Biochemist: The target is the bacterial UPF0102 protein DRI77_06845: MNGWWRNERAGGWRITMSDARVKLGRRGEELAARELTGRGYEIVTRNWYCQAGEVDIVARRNEAWYFFEVRTRRGREFGPPEESVTPAKQQRMIDVALTYLGEHDLNDVDWRVGLVAVEMNRTGRLIRLEVYDSIT

The starting design is a 69-residue minibinder: NQEERDAVMWALIRQQVADILAAMRGYRDLGRSGAISPEEAKRLTHEAIARIMAYYEAETERQLAELDQ

Where does it sit?

Structural biologist: Its two helices lie along a helical stretch of the target, including P87, Q91, D95 and L98, and reach a loop carrying N107 and D108. All structures and outcomes here are computed predictions about the interface, not measurements.

Biochemist: The binder's R25, in helix 1, has no steady target contact. Is R25Y worth making?

Structural biologist: Probably not; binding is predicted to fall sharply. No reliable pose emerges, and the contacts don't explain the loss.

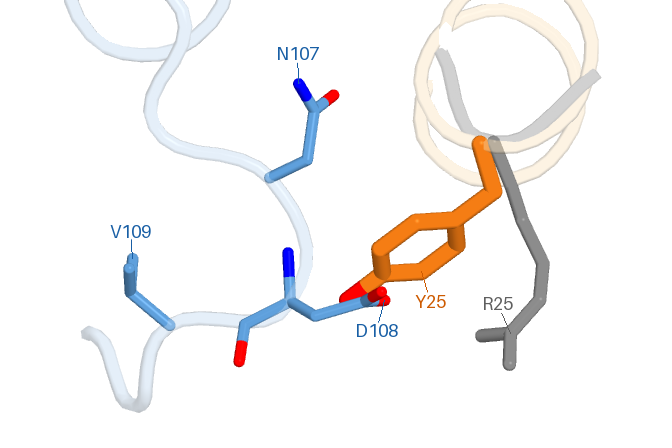
R25Y overlaid on the earlier pose near target N107, D108 and V109, with the old side chain gray, the new one orange and target residues blue. Here and below, any dashes link polar atoms that lie close in one sampled model; only those that persist from model to model count as bonds in the text.

Biochemist: R28, in helix 1, rests against target N107 and forms a salt bridge with D108. Does R28I weaken or strengthen binding?

Structural biologist: It weakens predicted binding. The candidate's placement is uncertain, but isoleucine cannot pair with a carboxylate, which may explain it.

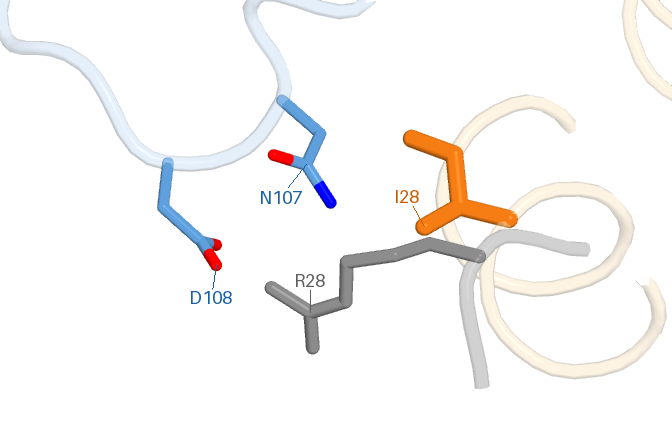
R28I beside target N107 and D108.

Biochemist: M53, in helix 2, touches target D95. Does M53Y reduce affinity?

Structural biologist: Yes, predicted affinity drops steeply. There is no dependable pose; perhaps a rigid ring cannot fit where a flexible chain does.

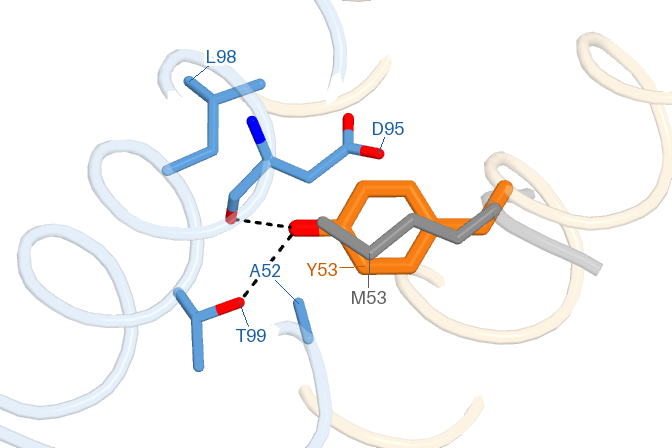
M53Y near target D95, L98 and T99.

Biochemist: R28L also replaces the arginine contacting target N107 and D108. Does the binder attach better?

Structural biologist: No, it is predicted to attach less well, with no clear placement. Two hydrophobic replacements losing suggests this loop prefers a polar or positive partner.

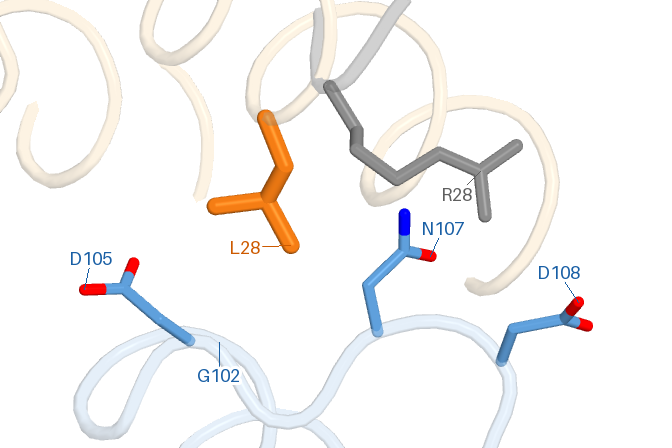
R28L near target D105, N107 and D108.

Biochemist: M9, in helix 1, lies against target P87 and A88. Is M9Q worthwhile?

Structural biologist: Probably, yes. A large gain in binding is predicted, and this candidate becomes the incumbent, the base for further mutations. Q9 touches only P87. A similarly sized polar chain may suit this edge better, though its contacts don't explain so large a gain.

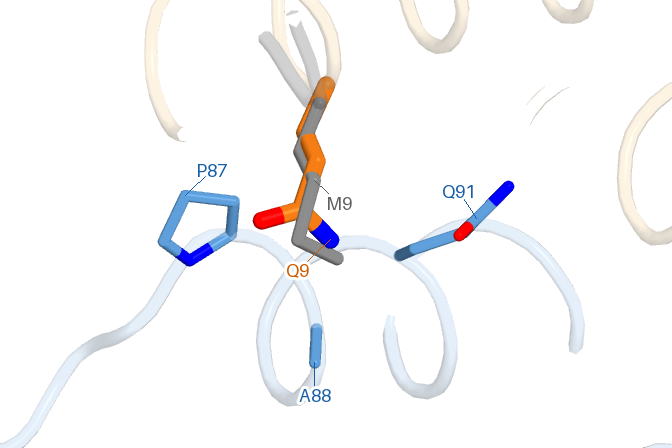
M9Q beside target P87, A88 and Q91.

Biochemist: W10, in helix 1, meets target P87 and Q90. Does W10F weaken or strengthen binding?

Structural biologist: Weakens, by prediction. F10 keeps both partners, but a salt bridge the incumbent makes between binder R25 and target D108 disappears. The smaller ring may seat the helix less securely.

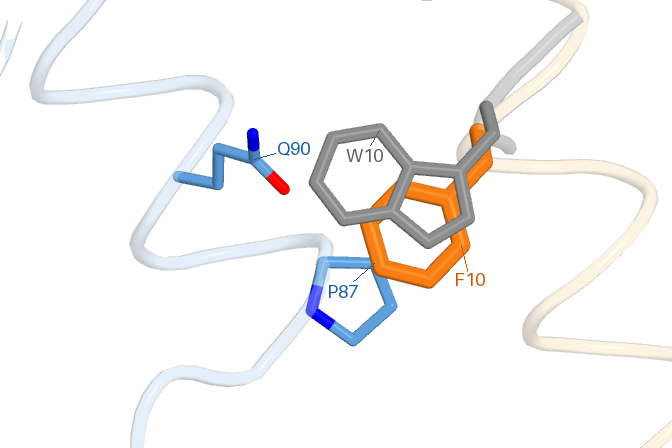
W10F beside target P87 and Q90.

Biochemist: Does Q9F, replacing the glutamine against target P87, reduce affinity?

Structural biologist: Yes, computed affinity falls greatly, and the pose is unresolved. Glutamine outperforms both methionine and phenylalanine, so polarity probably helps here.

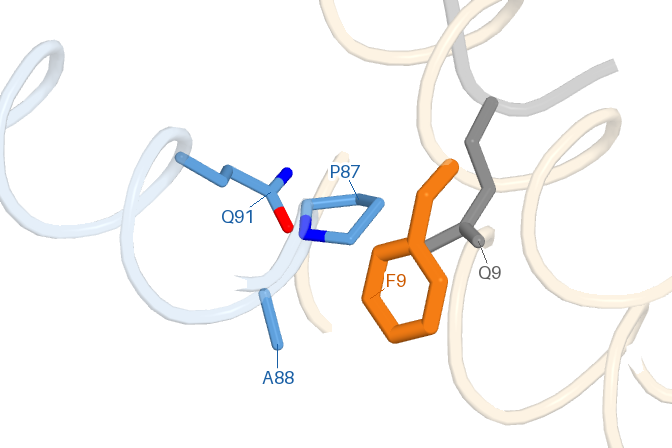
Q9F near target P87, A88 and Q91.

Biochemist: I20, in helix 1, presses against target L98. Does the binder attach better after I20T?

Structural biologist: No, far less well in the prediction, without a convincing pose. Smaller, polar threonine probably covers that leucine poorly.

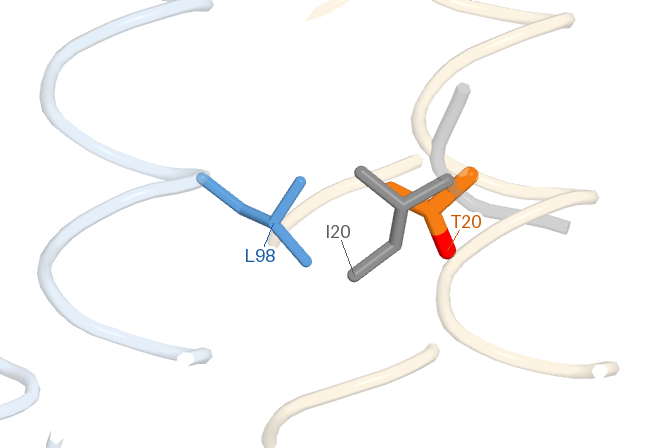
I20T overlaid on the earlier pose beside target L98.

Biochemist: T45, in helix 2, just grazes target G102. Is T45L worth it?

Structural biologist: Probably not; a large loss of binding is expected. The binder cannot be placed reliably, so crowding by leucine is only a guess.

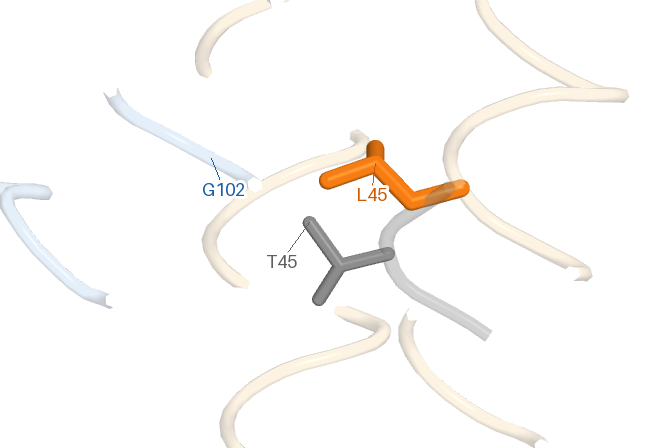
T45L beside target G102.

Biochemist: The incumbent's R25 pairs with target D108. Does R25N weaken or strengthen binding?

Structural biologist: It strengthens modelled binding and joins M9Q in the incumbent. N25 hydrogen-bonds to target N107 and D108. The binder's M24 backbone also gains a hydrogen bond to N107, and its K42 a salt bridge to target D105. The shorter side chain may let the loop settle closer.

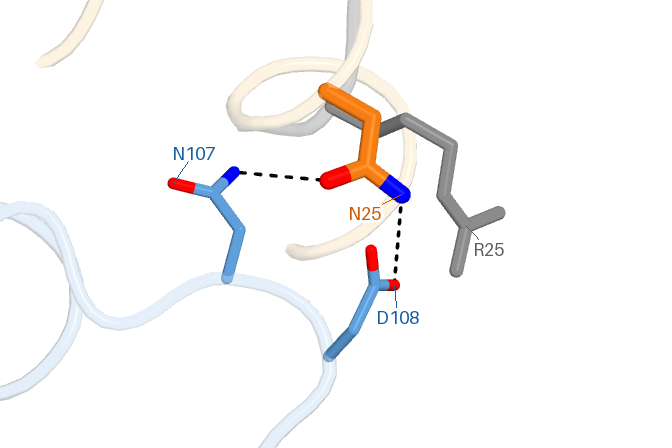
R25N beside target N107 and D108.

Biochemist: In this incumbent, W10 still meets target P87 and Q90. Does W10F reduce affinity now?

Structural biologist: Yes, predicted affinity decreases again, although F10 touches both. Losing in two backgrounds suggests that tryptophan's broader surface matters.

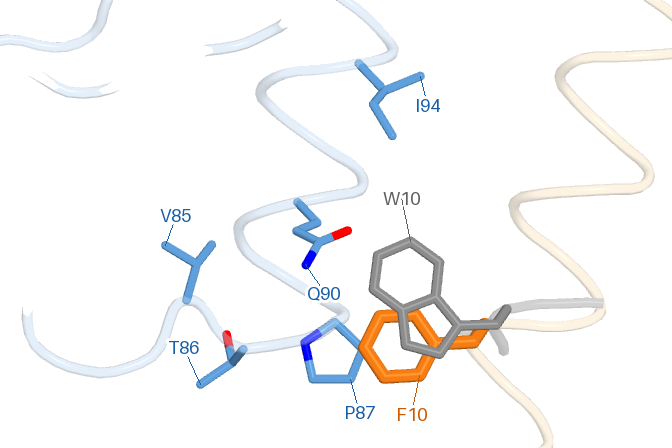
W10F near target V85, T86, P87 and Q90.

Biochemist: D6, early in helix 1, touches target P87. Does D6E make the binder attach better?

Structural biologist: No, it is expected to attach less well. E6 keeps the charge and the P87 contact, leaving the loss unexplained.

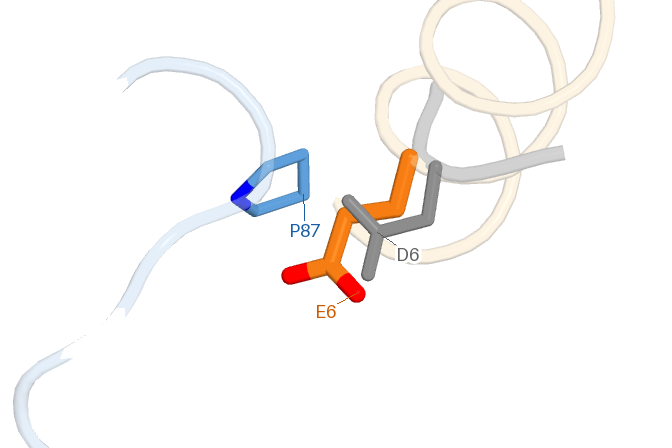
D6E beside target P87.

Biochemist: The binder's N25 hydrogen-bonds to target N107 and D108. Is N25Q worth making?

Structural biologist: Probably not; binding is predicted to fall a long way. Q25 merely brushes both residues, and binder K42 trades its salt bridge with target D105 for contact with E103. One extra methylene apparently puts the amide out of position.

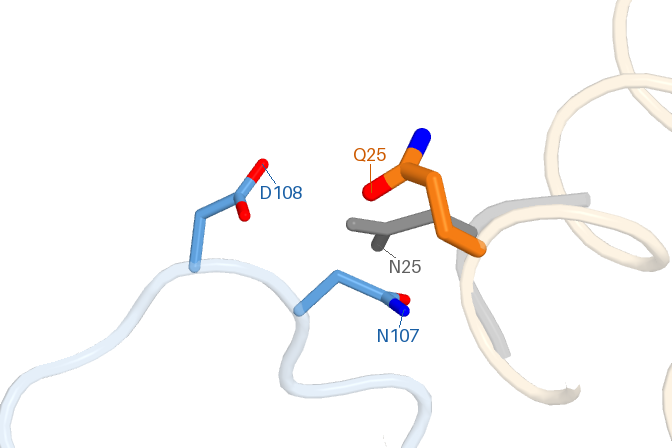
N25Q beside target N107 and D108.

Biochemist: Q16, in helix 1, hydrogen-bonds to target D95. Does Q16L weaken or strengthen binding?

Structural biologist: It greatly weakens predicted binding, and no trustworthy pose emerges. Leucine's side chain cannot hydrogen-bond, so it probably suits this polar patch poorly.

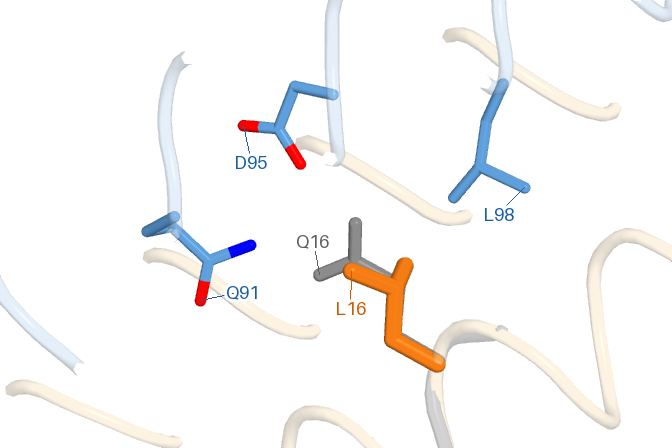
Q16L overlaid on the earlier pose near target Q91, D95 and L98.

Biochemist: M24, in helix 1, touches target L101, G102 and N107, with its backbone hydrogen-bonded to N107. Does M24Q reduce affinity?

Structural biologist: Yes, modelled affinity decreases. Q24 hydrogen-bonds to target W111 and the binder shifts. Its I13 moves from target Q91 to Q90, while its V17 meets I94 and its L21 meets W111. However, binder Q16 and N25 lose their hydrogen bonds to D95 and N107, respectively. The new contacts may not repay those bonds plus methionine's packing.

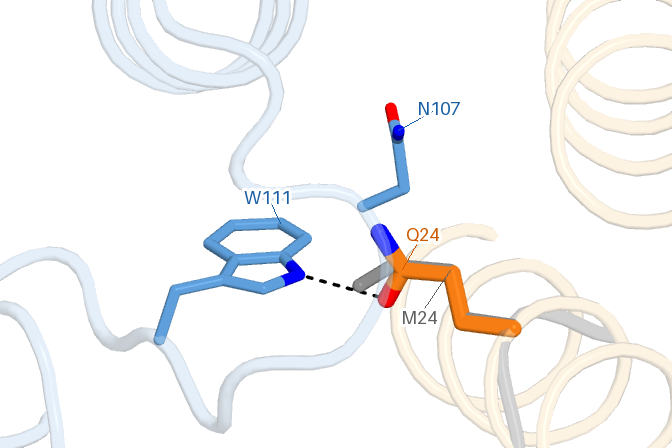
M24Q near target N107 and W111, with the old binder overlaid on the new pose.

Biochemist: The incumbent's V17, in helix 1, sits against target L98. Does V17M improve attachment?

Structural biologist: No, predicted attachment is much poorer, with no settled pose. There may be too little room for the longer chain.

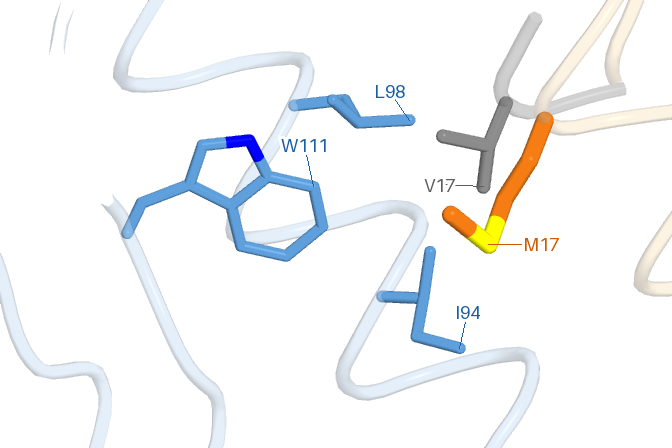
V17M near target I94, L98 and W111.

Biochemist: L21, in helix 1, scarcely reaches target L98. Is L21K worthwhile?

Structural biologist: Probably, yes. A gain in binding is predicted, making this the incumbent. K21 lies against target W111 and hydrogen-bonds to its backbone. The binder shifts, bringing its I13, V17 and M24 against target Q90, I94 and W111, respectively. Its I13 leaves Q91, its M24 leaves L101, and its Q16 loses the bond to D95. Lysine likely suits W111 by combining a hydrocarbon stem for packing with an amine for hydrogen bonding.

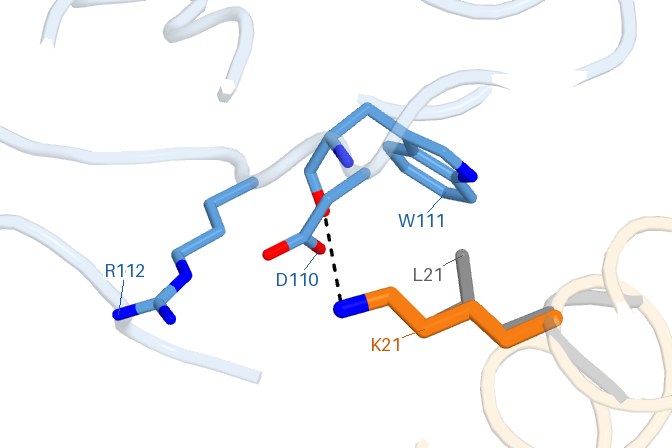
L21K near target D110, W111 and R112, with the old binder overlaid on the new pose.

Biochemist: The binder's M53 now rests on target L98. Does M53K weaken or strengthen binding?

Structural biologist: Neither; predicted binding is about steady, so the incumbent stays. K53 keeps the L98 contact and adds a salt bridge to target D95. The cost of stripping water from those charges may cancel the benefit.

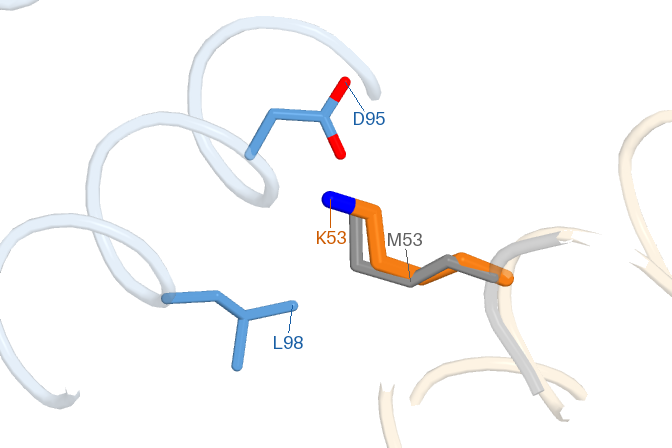
M53K beside target D95 and L98.

Biochemist: Which design is best overall?

Structural biologist: The one carrying M9Q+L21K+R25N. It is predicted to bind far better than the start, with a confidently modelled interface: NQEERDAVQWALIRQQVADIKAAMNGYRDLGRSGAISPEEAKRLTHEAIARIMAYYEAETERQLAELDQ

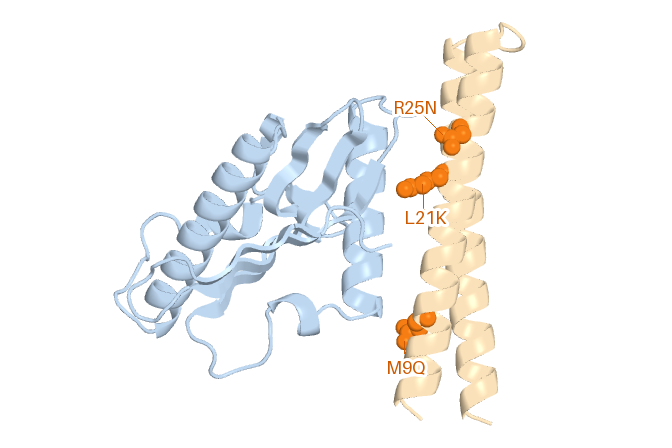
The final complex, with the target pale blue, the binder pale orange and side chains differing from the start as orange spheres.

Biochemist: So what does this target want from a binder?

Structural biologist: The predictions favor an interface carried mainly by helix 1. Around target P87, they favor the binder's short D6, polar Q9 and broad W10, with I13 packing alongside. In the middle, they favor branched hydrophobic V17 and I20 against target I94 and L98, and Q16 hydrogen-bonding to target Q91. Farther along, the binder's long K21 and M24 cover target W111, while its short amide N25 and positive R28 suit the loop bearing N107 and D108. Helix 2 adds support, with K42 pairing with target D105, small T45 against N107, and flexible methionine or lysine at 53 against L98.

They disfavor phenylalanine at binder positions 9 and 10, tyrosine at 25 and 53, hydrophobic replacements at 16 and 28, and polar ones at 20 and 24. Even modest lengthening, as in D6E, V17M, N25Q or T45L, costs predicted binding, and a new hydrogen bond or salt bridge does not guarantee a gain.